# Mutating a nanobody against a helix-turn-helix transcriptional regulator

The target was a helix-turn-helix transcriptional regulator from Parasphingorhabdus sp., possibly one domain of it: MDIRLKLASNTRYYRERLGLSQEAIAVKIGADRAYVSLIERGKQNMTLVRLAELADALGVDATDLIATPQKPEQD

Starting nanobody, numbered sequentially along the chain: QVQLVESGGGLVQPGGSLRLSCAASGSIASIRSNGWYRQAPGKQRELVAHINRYDRTNYADSVKGRFTISRDNAKNTVYLQMNSLKPEDTAVYYCNEGSYRRGGYSPSSHEIEISWGQGTQVTVSS

Predicted starting complex, target first:
């Protein structure tokens, strides 16, 4: 599985678990909503620092975002 | 459990200033993040200011340059300084706190617990 697809699935899962919008995540990490939308569509490359910021905003470790998704709802 | 109480809301004229406070009590975590959300009638709640566990701040575009989030960890209190207020800033303002607690399958894993305050009304009107 492409690592960007793992990131997309995990980002959506943890964001929805918190009940937060893509806009709220974007504000938390200092990005626009389009950036978060691209992440969740598997279209975003990012730096390791950016990955850590996203993980912090979602309340998880960076490794959780790149791990095999626990609930792959979009296979 | 963390309890959050907002204060400092009120009625202010356009161009005025208000400072909101959010006092935390109870089972306060050592690692925390904080945010201020607002909800106007008929609109969705939106995050306007966020301060992460490393004290990095970020703002919604609609409030950049006018609002400042800060916190005093010794007092367990988060602030929102609101300057140059406009009628469109009229809303109920809510603080929240993300408490990072140890959990999961590895020693470095954390789980976040979100707590919300009751809200404080801000009305900007002539």
């Amino acid at each position: 599985m492409d690592i960007r697809l793992k990131l997309a699935s995990n980002t959506r899962y943890y964001r929805e678990r918190l009940g937060l919008s893509q806009e709220a995540i974007a504000v938390k990490i200092g990005a626009d909503r389009a950036y978060v939308s691209l992440i969740e569509r598997g279209k975003q490359n990012m730096t390791l620092v950016r990955l850590a910021e996203l993980a912090d905003a979602l309340g998880v470790d960076a490794t959780d975002l790149i791990a095999t998704p626990q609930k792959p709802e979009q296979d | 459990q963390v309890q959050l109480v907002e204060s400092g809301g009120g009625l202010v004229q356009p161009g005025g200033s208000l400072r909101l406070s959010c006092a935390a009590s109870g089972s306060i975590a050592s690692i925390r993040s904080n945010g201020w959300y607002r909800q106007a009638p008929g609109k969705q709640r939106e995050l306007v200011a966020h301060i992460n566990r490393y004290d990095r701040t970020n703002y919604a575009d609609s409030v950049k340059g006018r609002f400042t989030i800060s916190r005093d960890n010794a007092k367990n209190t988060v602030y929102l300084q609101m300057n140059s207020l406009k009628p469109e800033d009229t809303a109920v303002y809510y603080c929240n706190e993300g408490s990072y607690r140890r959990g999961g399958y590895s020693p470095s894993s954390h789980e976040i617990e979100i707590s919300w305050g009751q809200g404080t009304q801000v009305t900007v009107s002539s």

All structures and effects on binding described here were computed, with each outcome resting on a prediction of the interface rather than a measurement.

## 1. Y59K + S108Y

With Y59K in CDR2 and S108Y in CDR3, computed binding went down relative to the starting design. Binder position 59 only grazed target Val27 as either residue. Binder Ser108 had brushed target Asp61, and the larger tyrosine also reached Asp64 without settling against either. Such faint contacts did not explain the decline. The start remained the working design.

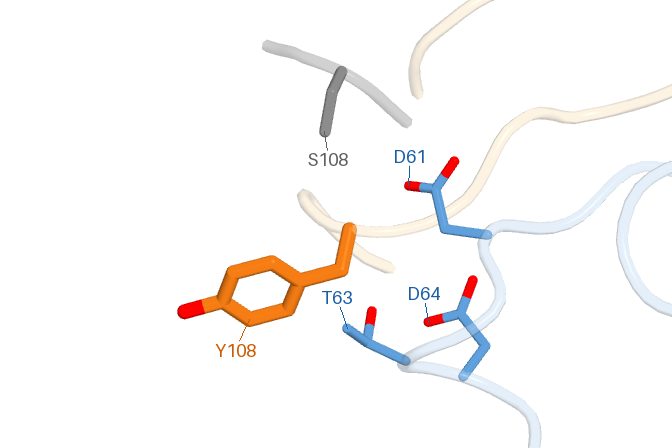
S108Y near target Asp61 and Asp64, with the old binder laid onto the new pose (old side chain gray, new one orange, target residues blue). Throughout, dashed lines are the polar contacts of just the one model drawn; some don't hold up in repeat predictions, and the text doesn't count them.

## 2. N52D + R53N + I114R

This variant paired N52D and R53N in CDR2 with I114R in CDR3, and came out far behind in the prediction. It could not be placed reliably on the target. Previously, binder Arg53 had formed a salt bridge with target Asp56, with binder Asn52 close by. Removing that positive charge and adding a negative one may have turned attraction into repulsion. I114R also put a charge where isoleucine had skimmed the target's hydrophobic Leu18.

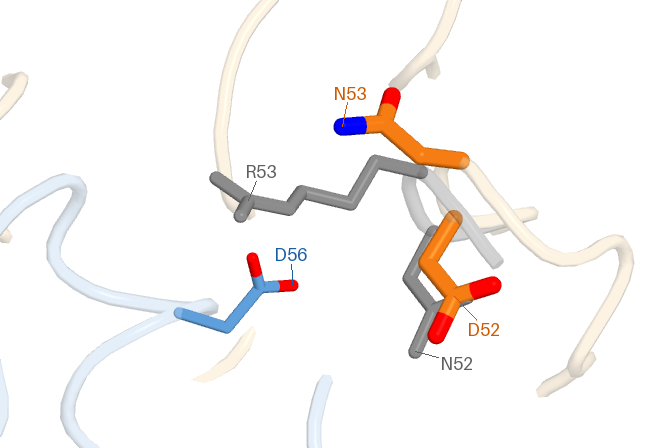
R53N and N52D beside target Asp56, with the variant laid onto the earlier pose.

## 3. N52R + H110K + E111Q

N52R in CDR2, together with H110K and E111Q in CDR3, was expected to give a much weaker binder. No trustworthy pose emerged. The original residues had made only light contacts: binder Asn52 with target Asp56, binder His110 with target Gly59 through Asp61, and binder Glu111 with target Gly59. Each mutation made the nanobody more positive, but those contacts offered no clear reason for so large a drop.

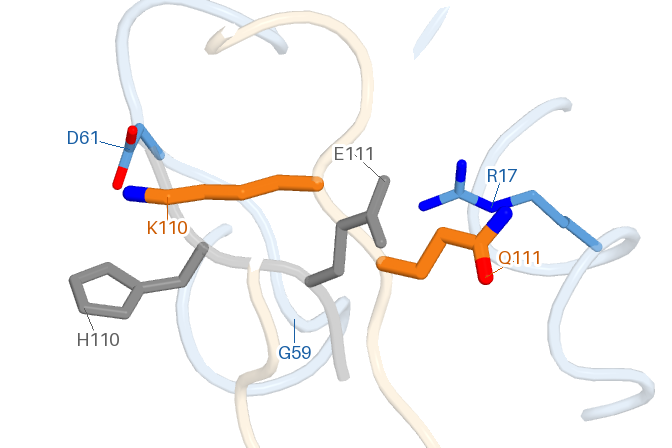
H110K and E111Q near target Arg17, Gly59 and Asp61, overlaid on the earlier pose.

## 4. R56G + Y100F + S109L

Computed binding fell with R56G in CDR2 plus Y100F and S109L in CDR3. Glycine removed the salt bridge from binder Arg56 to target Glu53. Binder Phe100 still rested on target Gly59 but, lacking tyrosine's hydroxyl, lost the hydrogen bond to the target Asp56 backbone. Binder position 109 gave up a faint contact with target Asp61. The polar losses plausibly outweighed a new backbone hydrogen bond from binder His110 to target Arg17.

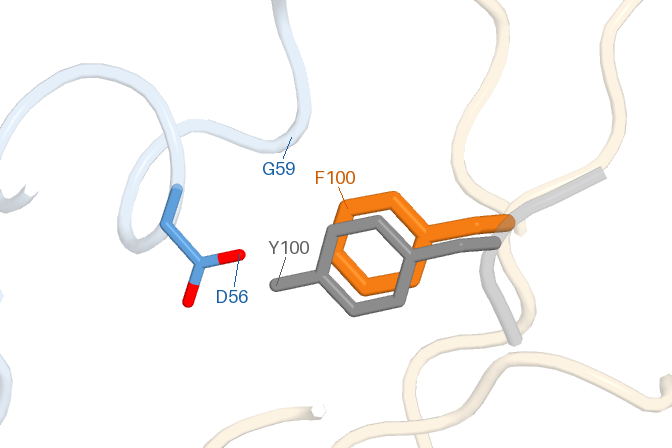
Y100F beside target Asp56 and Gly59.

## 5. S99P + G103S

The CDR3 mutations S99P and G103S came out ahead in the prediction, and this variant became the working design. Binder Ser99 had made no lasting contact, whereas proline nestled against target Leu18, Leu58 and Gly59. Its rigid, nonpolar ring probably suited that hydrophobic patch. Binder position 103 had no steady contact before or after, although it could have influenced the loop's shape.

The pose also moved. Binder Arg101 gained a hydrogen bond to the target Val60 backbone, while binder Ile112 and Ile114 settled against target Tyr14 and Leu18, respectively. In exchange, binder Arg56 lost its salt bridge, and binder Tyr100 lost its hydrogen bond and close packing.

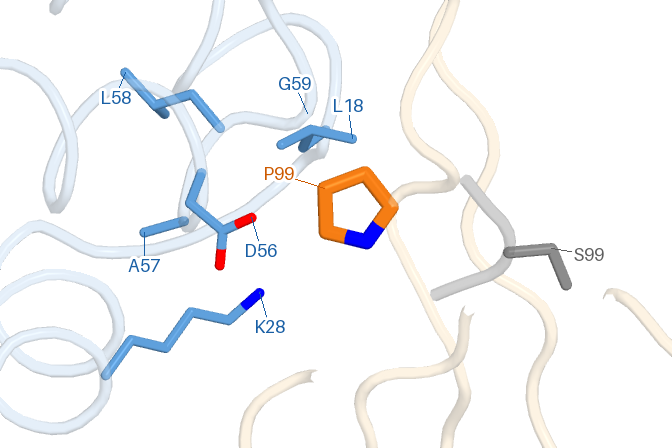
S99P near target Leu18, Leu58 and Gly59, with the old binder laid onto the new pose.

## 6. R101L + E113D

Adding R101L and E113D in CDR3 sent computed binding down sharply. The variant had no dependable pose. In the working design, binder Arg101 had made a salt bridge with target Asp56 and a hydrogen bond to the target Val60 backbone, and a leucine side chain could supply neither. Since binder Glu113 had lacked a steady contact, losing the arginine was the likelier cause, though it was not tested alone.

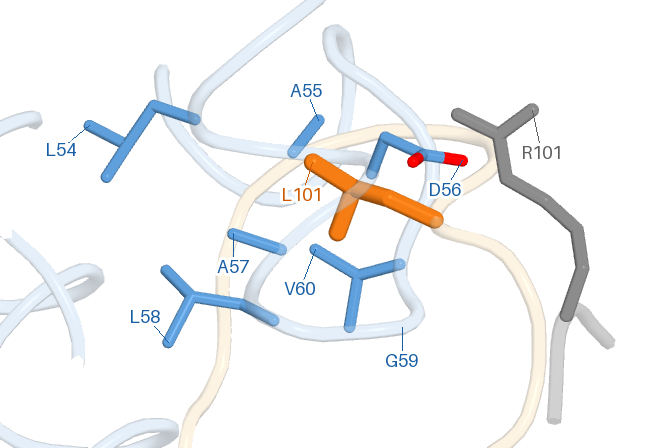
R101L near target Asp56 and Val60, overlaid on the earlier pose.

## 7. Y100H + P107L + S108Y

The variant carrying Y100H, P107L and S108Y, all in CDR3, finished behind the working design in the prediction. Binder His100 lost tyrosine's light touch on target Gly59. At previously unengaged positions, binder Leu107 brushed target Tyr14 and Asp64, and binder Tyr108 lay against target Gln70. However, binder Arg101 lost its hydrogen bond to the target Val60 backbone, which may have mattered more than the added contacts.

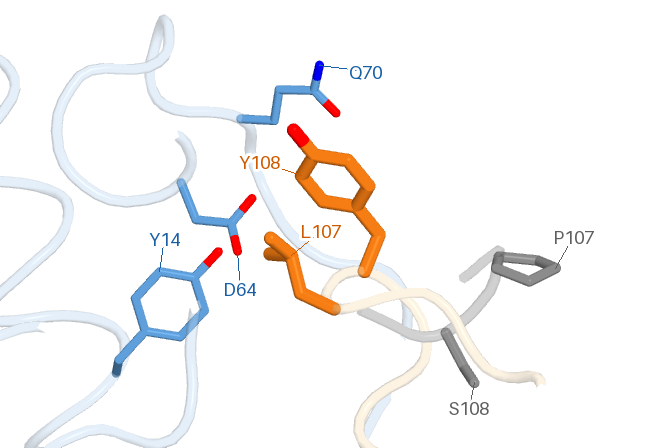
P107L and S108Y near target Tyr14, Asp64 and Gln70, with the old binder laid onto the new pose.

## 8. G98Q + Y100H + P107L

Combining G98Q, Y100H and P107L in CDR3 was expected to give a stronger binder, and all three were carried into the working design. Binder Gly98 had only grazed target Lys28, but glutamine hydrogen-bonded to it and to the target Ala57 backbone. Binder His100 now sat against target Asp56 and Gly59 and hydrogen-bonded to the Val60 backbone, while binder Leu107 met the ring of target Tyr14.

Elsewhere, binder Asn58 gained packing with target Lys28, and binder Arg101 gained a salt bridge with target Asp64. Binder Pro99 lost its close packing. The contrast with variant 7 suggested that glutamine's amide helped anchor the loop, although that variant also differed at position 108.

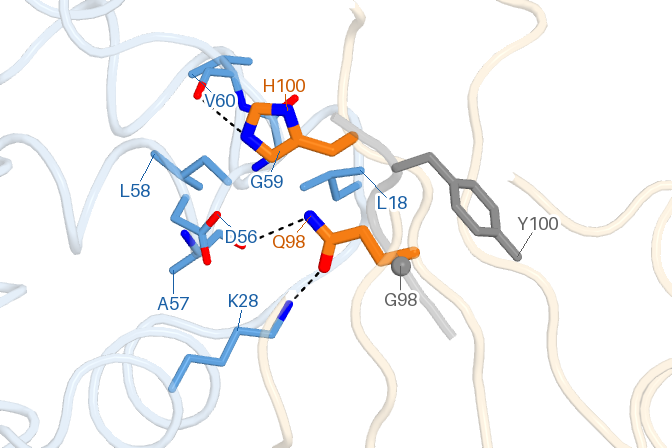
G98Q and Y100H among target Lys28, Asp56, Ala57, Gly59 and Val60.

## 9. N58D + P99A + I114T

N58D in CDR2 with P99A and I114T in CDR3 fell far behind in the prediction. No convincing complex was found. Binder Asn58 had lain against target Lys28 and hydrogen-bonded to its backbone, a role perhaps unsuited to aspartate, whose charged side chain lacks a donor. Threonine offered less hydrophobic surface where binder Ile114 had covered target Leu18 and Leu20. Binder Pro99 had only skimmed target Gly59, but alanine could have loosened the loop.

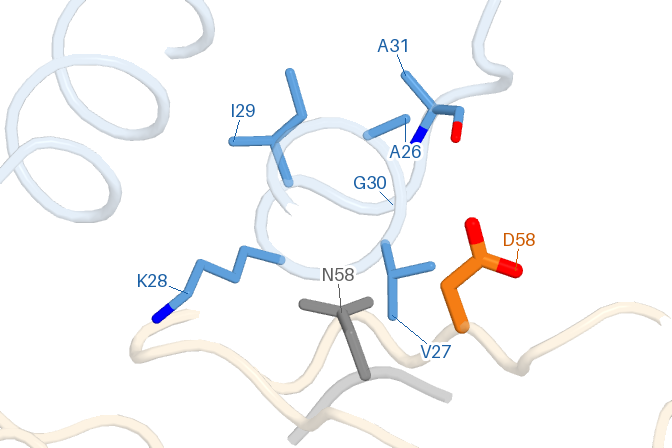
N58D beside target Lys28, Ile29 and Gly30.

## 10. S103P + S108P + S109A

Computed binding stayed about level with S103P, S108P and S109A in CDR3, so they were not kept. Binder Pro103 pressed more closely on target Asp61 than serine had, and binder position 108 remained unengaged. Binder Ala109 only brushed target Tyr13 and Arg17, losing the backbone hydrogen bond that serine had made to Arg17. Either the changes cancelled or these positions contributed little.

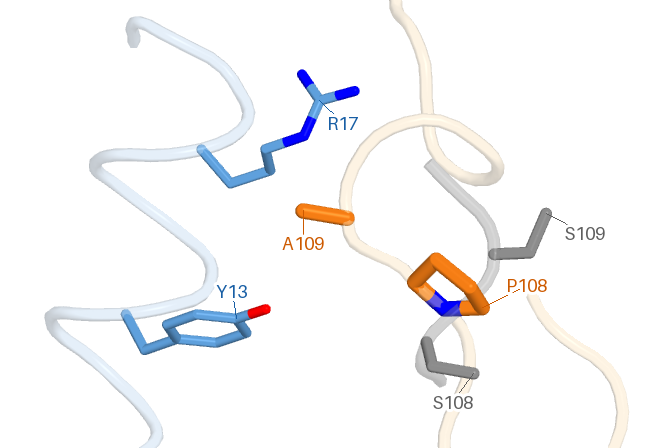
S109A and S108P with target Tyr13 and Arg17, the old binder laid onto the new pose.

## 11. Q98V + L107P

Q98V and the reversion L107P, both in CDR3, were expected to make a weaker binder. Binder Val98 leaned on target Leu18 but lacked glutamine's hydrogen bonds to target Lys28 and Ala57. Binder Pro107 let go of target Tyr14. Binder His100 also lost its packing with target Asp56, and binder Arg101 its salt bridges with target Asp61 and Asp64, suggesting that the disturbance spread along the loop.

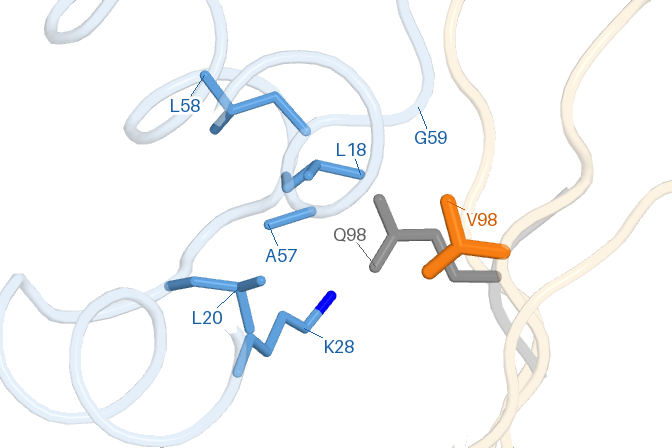
Q98V near target Leu18, Lys28 and Ala57.

## 12. Y54K + I114V

With Y54K in CDR2 and I114V in CDR3, the variant came out behind in the prediction. Binder Lys54 lost tyrosine's slight contact with target Asp56. Binder Val114, a carbon shorter than isoleucine, still reached target Leu18 but no longer Leu20. Binder Gln98 gained packing with target Leu18, while binder Arg101 lost its salt bridge with target Asp61. Thinner hydrophobic coverage and the missing charge pair could both have contributed.

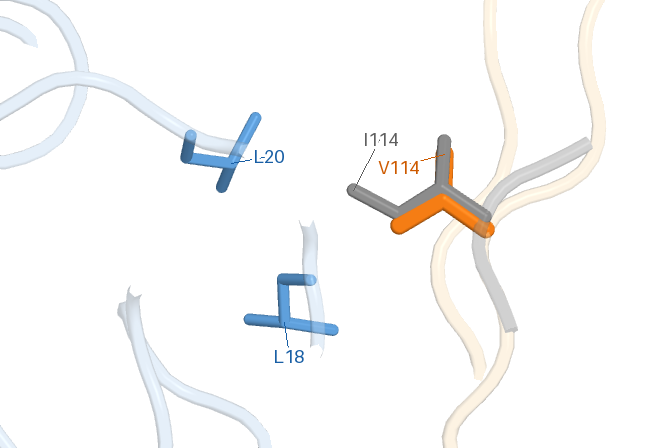
I114V beside target Leu18 and Leu20.

## 13. N52I + H100F + R101K

Computed binding dropped steeply with N52I in CDR2 plus H100F and R101K in CDR3. Binder Phe100 stayed against target Asp56 and Gly59, but histidine's hydrogen bond to the Val60 backbone was gone. Binder Lys101 kept the backbone bond with target Gly59 and the salt bridge with Asp64, and lay against Val60 and Asp64, yet lost the bridge to Asp61.

Binder Ile52 gained packing with target Asp56 as binder Arg53 lost it, and binder Gln98 met target Leu18. The added packing apparently could not replace the polar contacts.

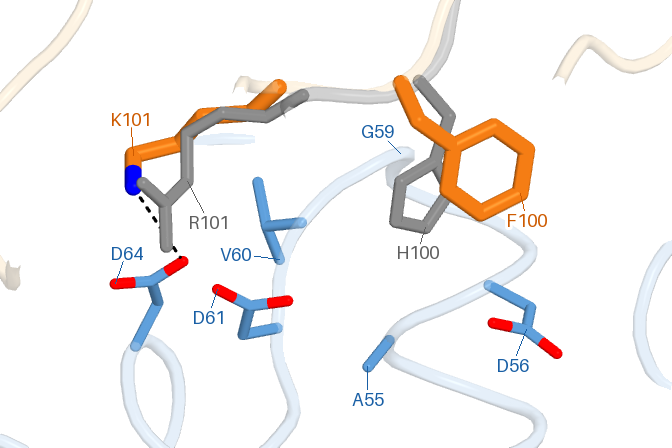
R101K and H100F near target Asp56, Val60, Asp61 and Asp64.

## 14. P99Y + H100V

The CDR3 pair P99Y and H100V was expected to bind far more weakly. Neither new residue held a steady contact, so proline's touch on target Gly59 and histidine's packing and hydrogen bond disappeared. The pose shifted, costing binder Arg101 its salt bridges and binder Arg53 its packing. Binder Asn52 gained a hydrogen bond to target Asp56, and binder Ile112 met target Gly59. Swapping a rigid proline and a polar ring together may have unseated the loop.

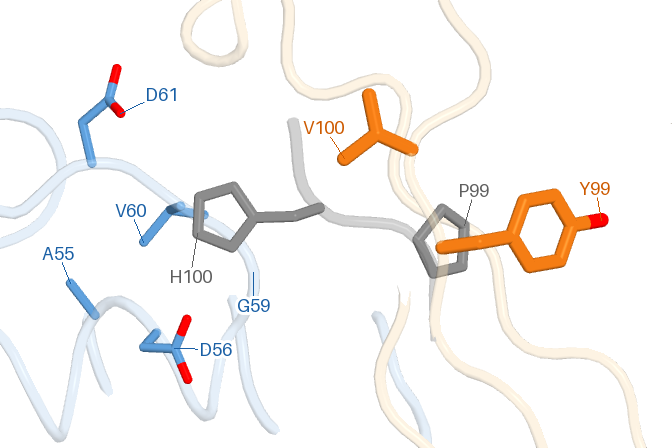
H100V and P99Y with target Asp56, Gly59 and Val60.

## 15. R53Y + N58L

R53Y and N58L in CDR2 left the variant far behind in the prediction. Binder Tyr53 remained against target Asp56 and added a hydrogen bond to its backbone, but brought no positive charge. Binder Leu58 contacted target Lys28 and Ile29 without asparagine's hydrogen bond.

Binder Arg101 and Arg102 gained packing around target Val60, Asp61 and Asp64, yet Arg101 lost its Asp61 salt bridge and binder His100 eased off target Asp56. Again, packing seemed a poor substitute for polar pairing.

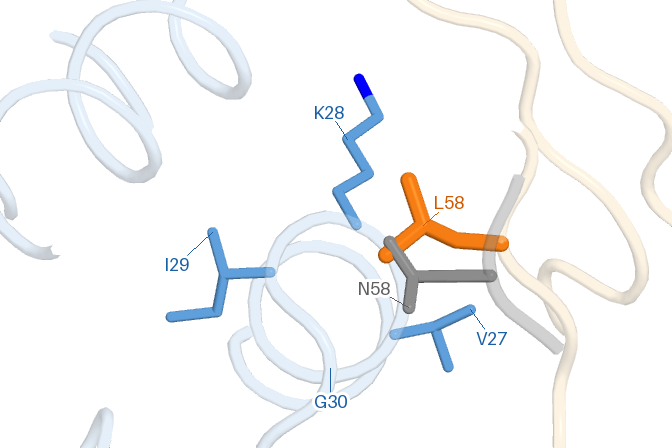
N58L beside target Lys28 and Ile29.

## 16. I31D + R32A + L107P

I31D and R32A in CDR1, with L107P in CDR3, left computed binding essentially unchanged and were not adopted. Neither CDR1 position engaged the target steadily before or after. Binder Pro107 only grazed target Tyr14 and Gln70, and binder Arg53 and His100 lost their packing with target Asp56. This suggested that leucine's contact with Tyr14 was dispensable, making Q98V the likelier problem in variant 11.

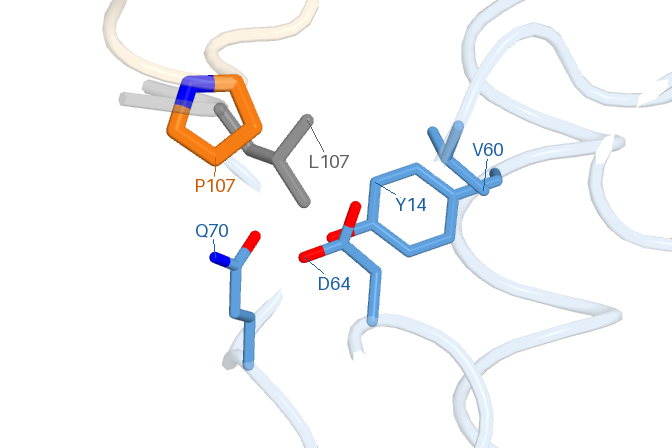
L107P near target Tyr14 and Gln70.

## 17. Y59F + Q98V

Computed binding went down with Y59F in CDR2 and Q98V in CDR3. Binder position 59 brushed target Val27 with either ring. Binder Val98 again traded glutamine's hydrogen bonds for contact with target Leu18, and binder Arg101 lost its salt bridge with target Asp61. The repeated decline supported a preference for glutamine here, although Q98V was never tried alone.

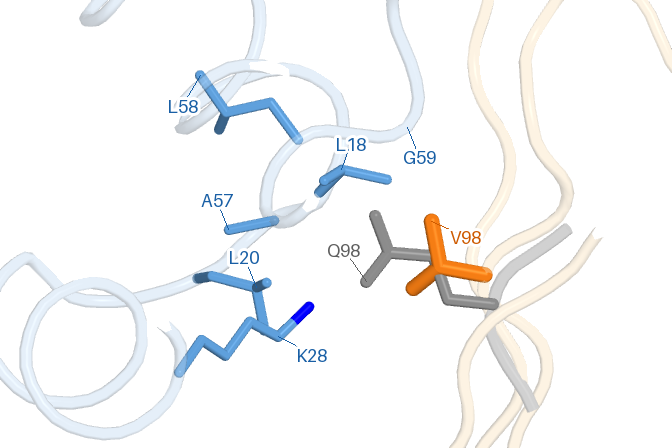
Q98V among target Leu18, Leu20, Lys28 and Ala57.

## 18. R53F + Y54L + R56K

The CDR2 mutations R53F, Y54L and R56K were expected to yield a much weaker binder. Binder Phe53 still lay against target Asp56, binder Lys56 retained arginine's salt bridge with target Glu53, and binder Leu54 lost only a faint contact. Further away, binder His100 lost packing with target Gly59, and binder Arg101 its bridge to target Asp61. The local contacts hardly explained the size of the drop, though removing positive charge beside target Asp56 fitted variants 2 and 15 too.

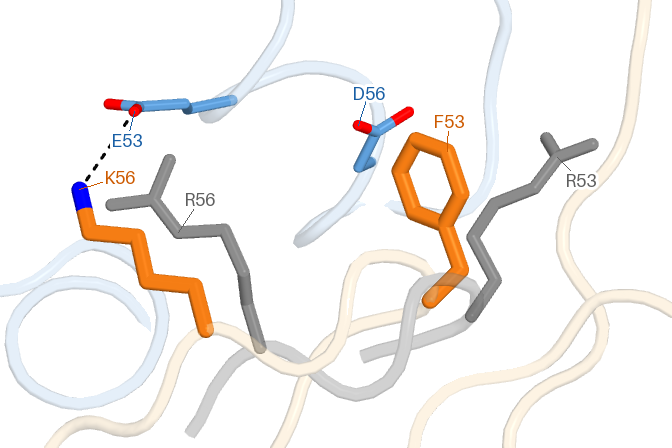
R53F and R56K beside target Glu53 and Asp56.

## The final design and what the predictions favor

The best design was variant 8, carrying G98Q + S99P + Y100H + G103S + P107L. It came out ahead of the start in the prediction, with moderate confidence in its interface.

Final sequence: QVQLVESGGGLVQPGGSLRLSCAASGSIASIRSNGWYRQAPGKQRELVAHINRYDRTNYADSVKGRFTISRDNAKNTVYLQMNSLKPEDTAVYYCNEQPHRRSGYSLSSHEIEISWGQGTQVTVSS

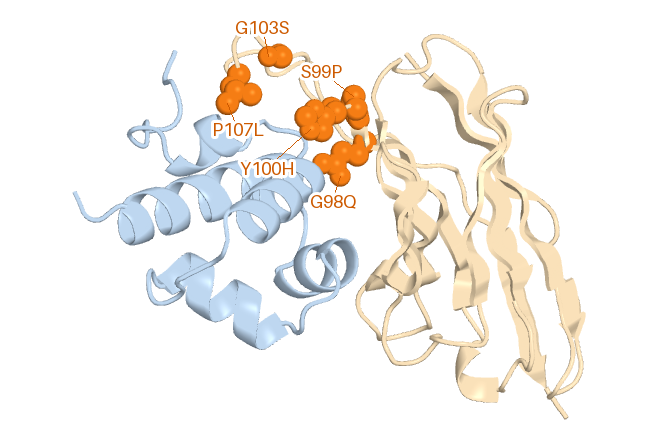
The final complex, with the target pale blue, the binder pale orange and side chains that differ from the start as orange spheres.

In CDR3, the predictions favored polar side chains matched to the target's backbone and charges. These were binder Gln98 for target Lys28 and Ala57, binder His100 for the target Val60 backbone, and binder Arg101 for target Asp61 and Asp64. Binder Pro99 may have helped shape this stretch.

In CDR2, they favored binder Asn58 for the target Lys28 backbone, and positive residues at binder positions 53 and 56, facing target Asp56 and Glu53, respectively. Hydrophobic side chains fitted where binder Ile114 covered target Leu18 and Leu20, and where binder framework Leu47 met target Ala24, Val27 and Lys28. Binder His50 also rested on target Lys28, though neither it nor Leu47 was varied. The tested CDR1 positions and binder position 107 appeared more tolerant.

The predictions disfavored variants that exchanged the binder's hydrogen-bonding residues for nonpolar ones, replaced Arg53 or Arg101, or made Ile114 smaller or polar. Because mutations always came in groups, these preferences for individual positions remained inferences.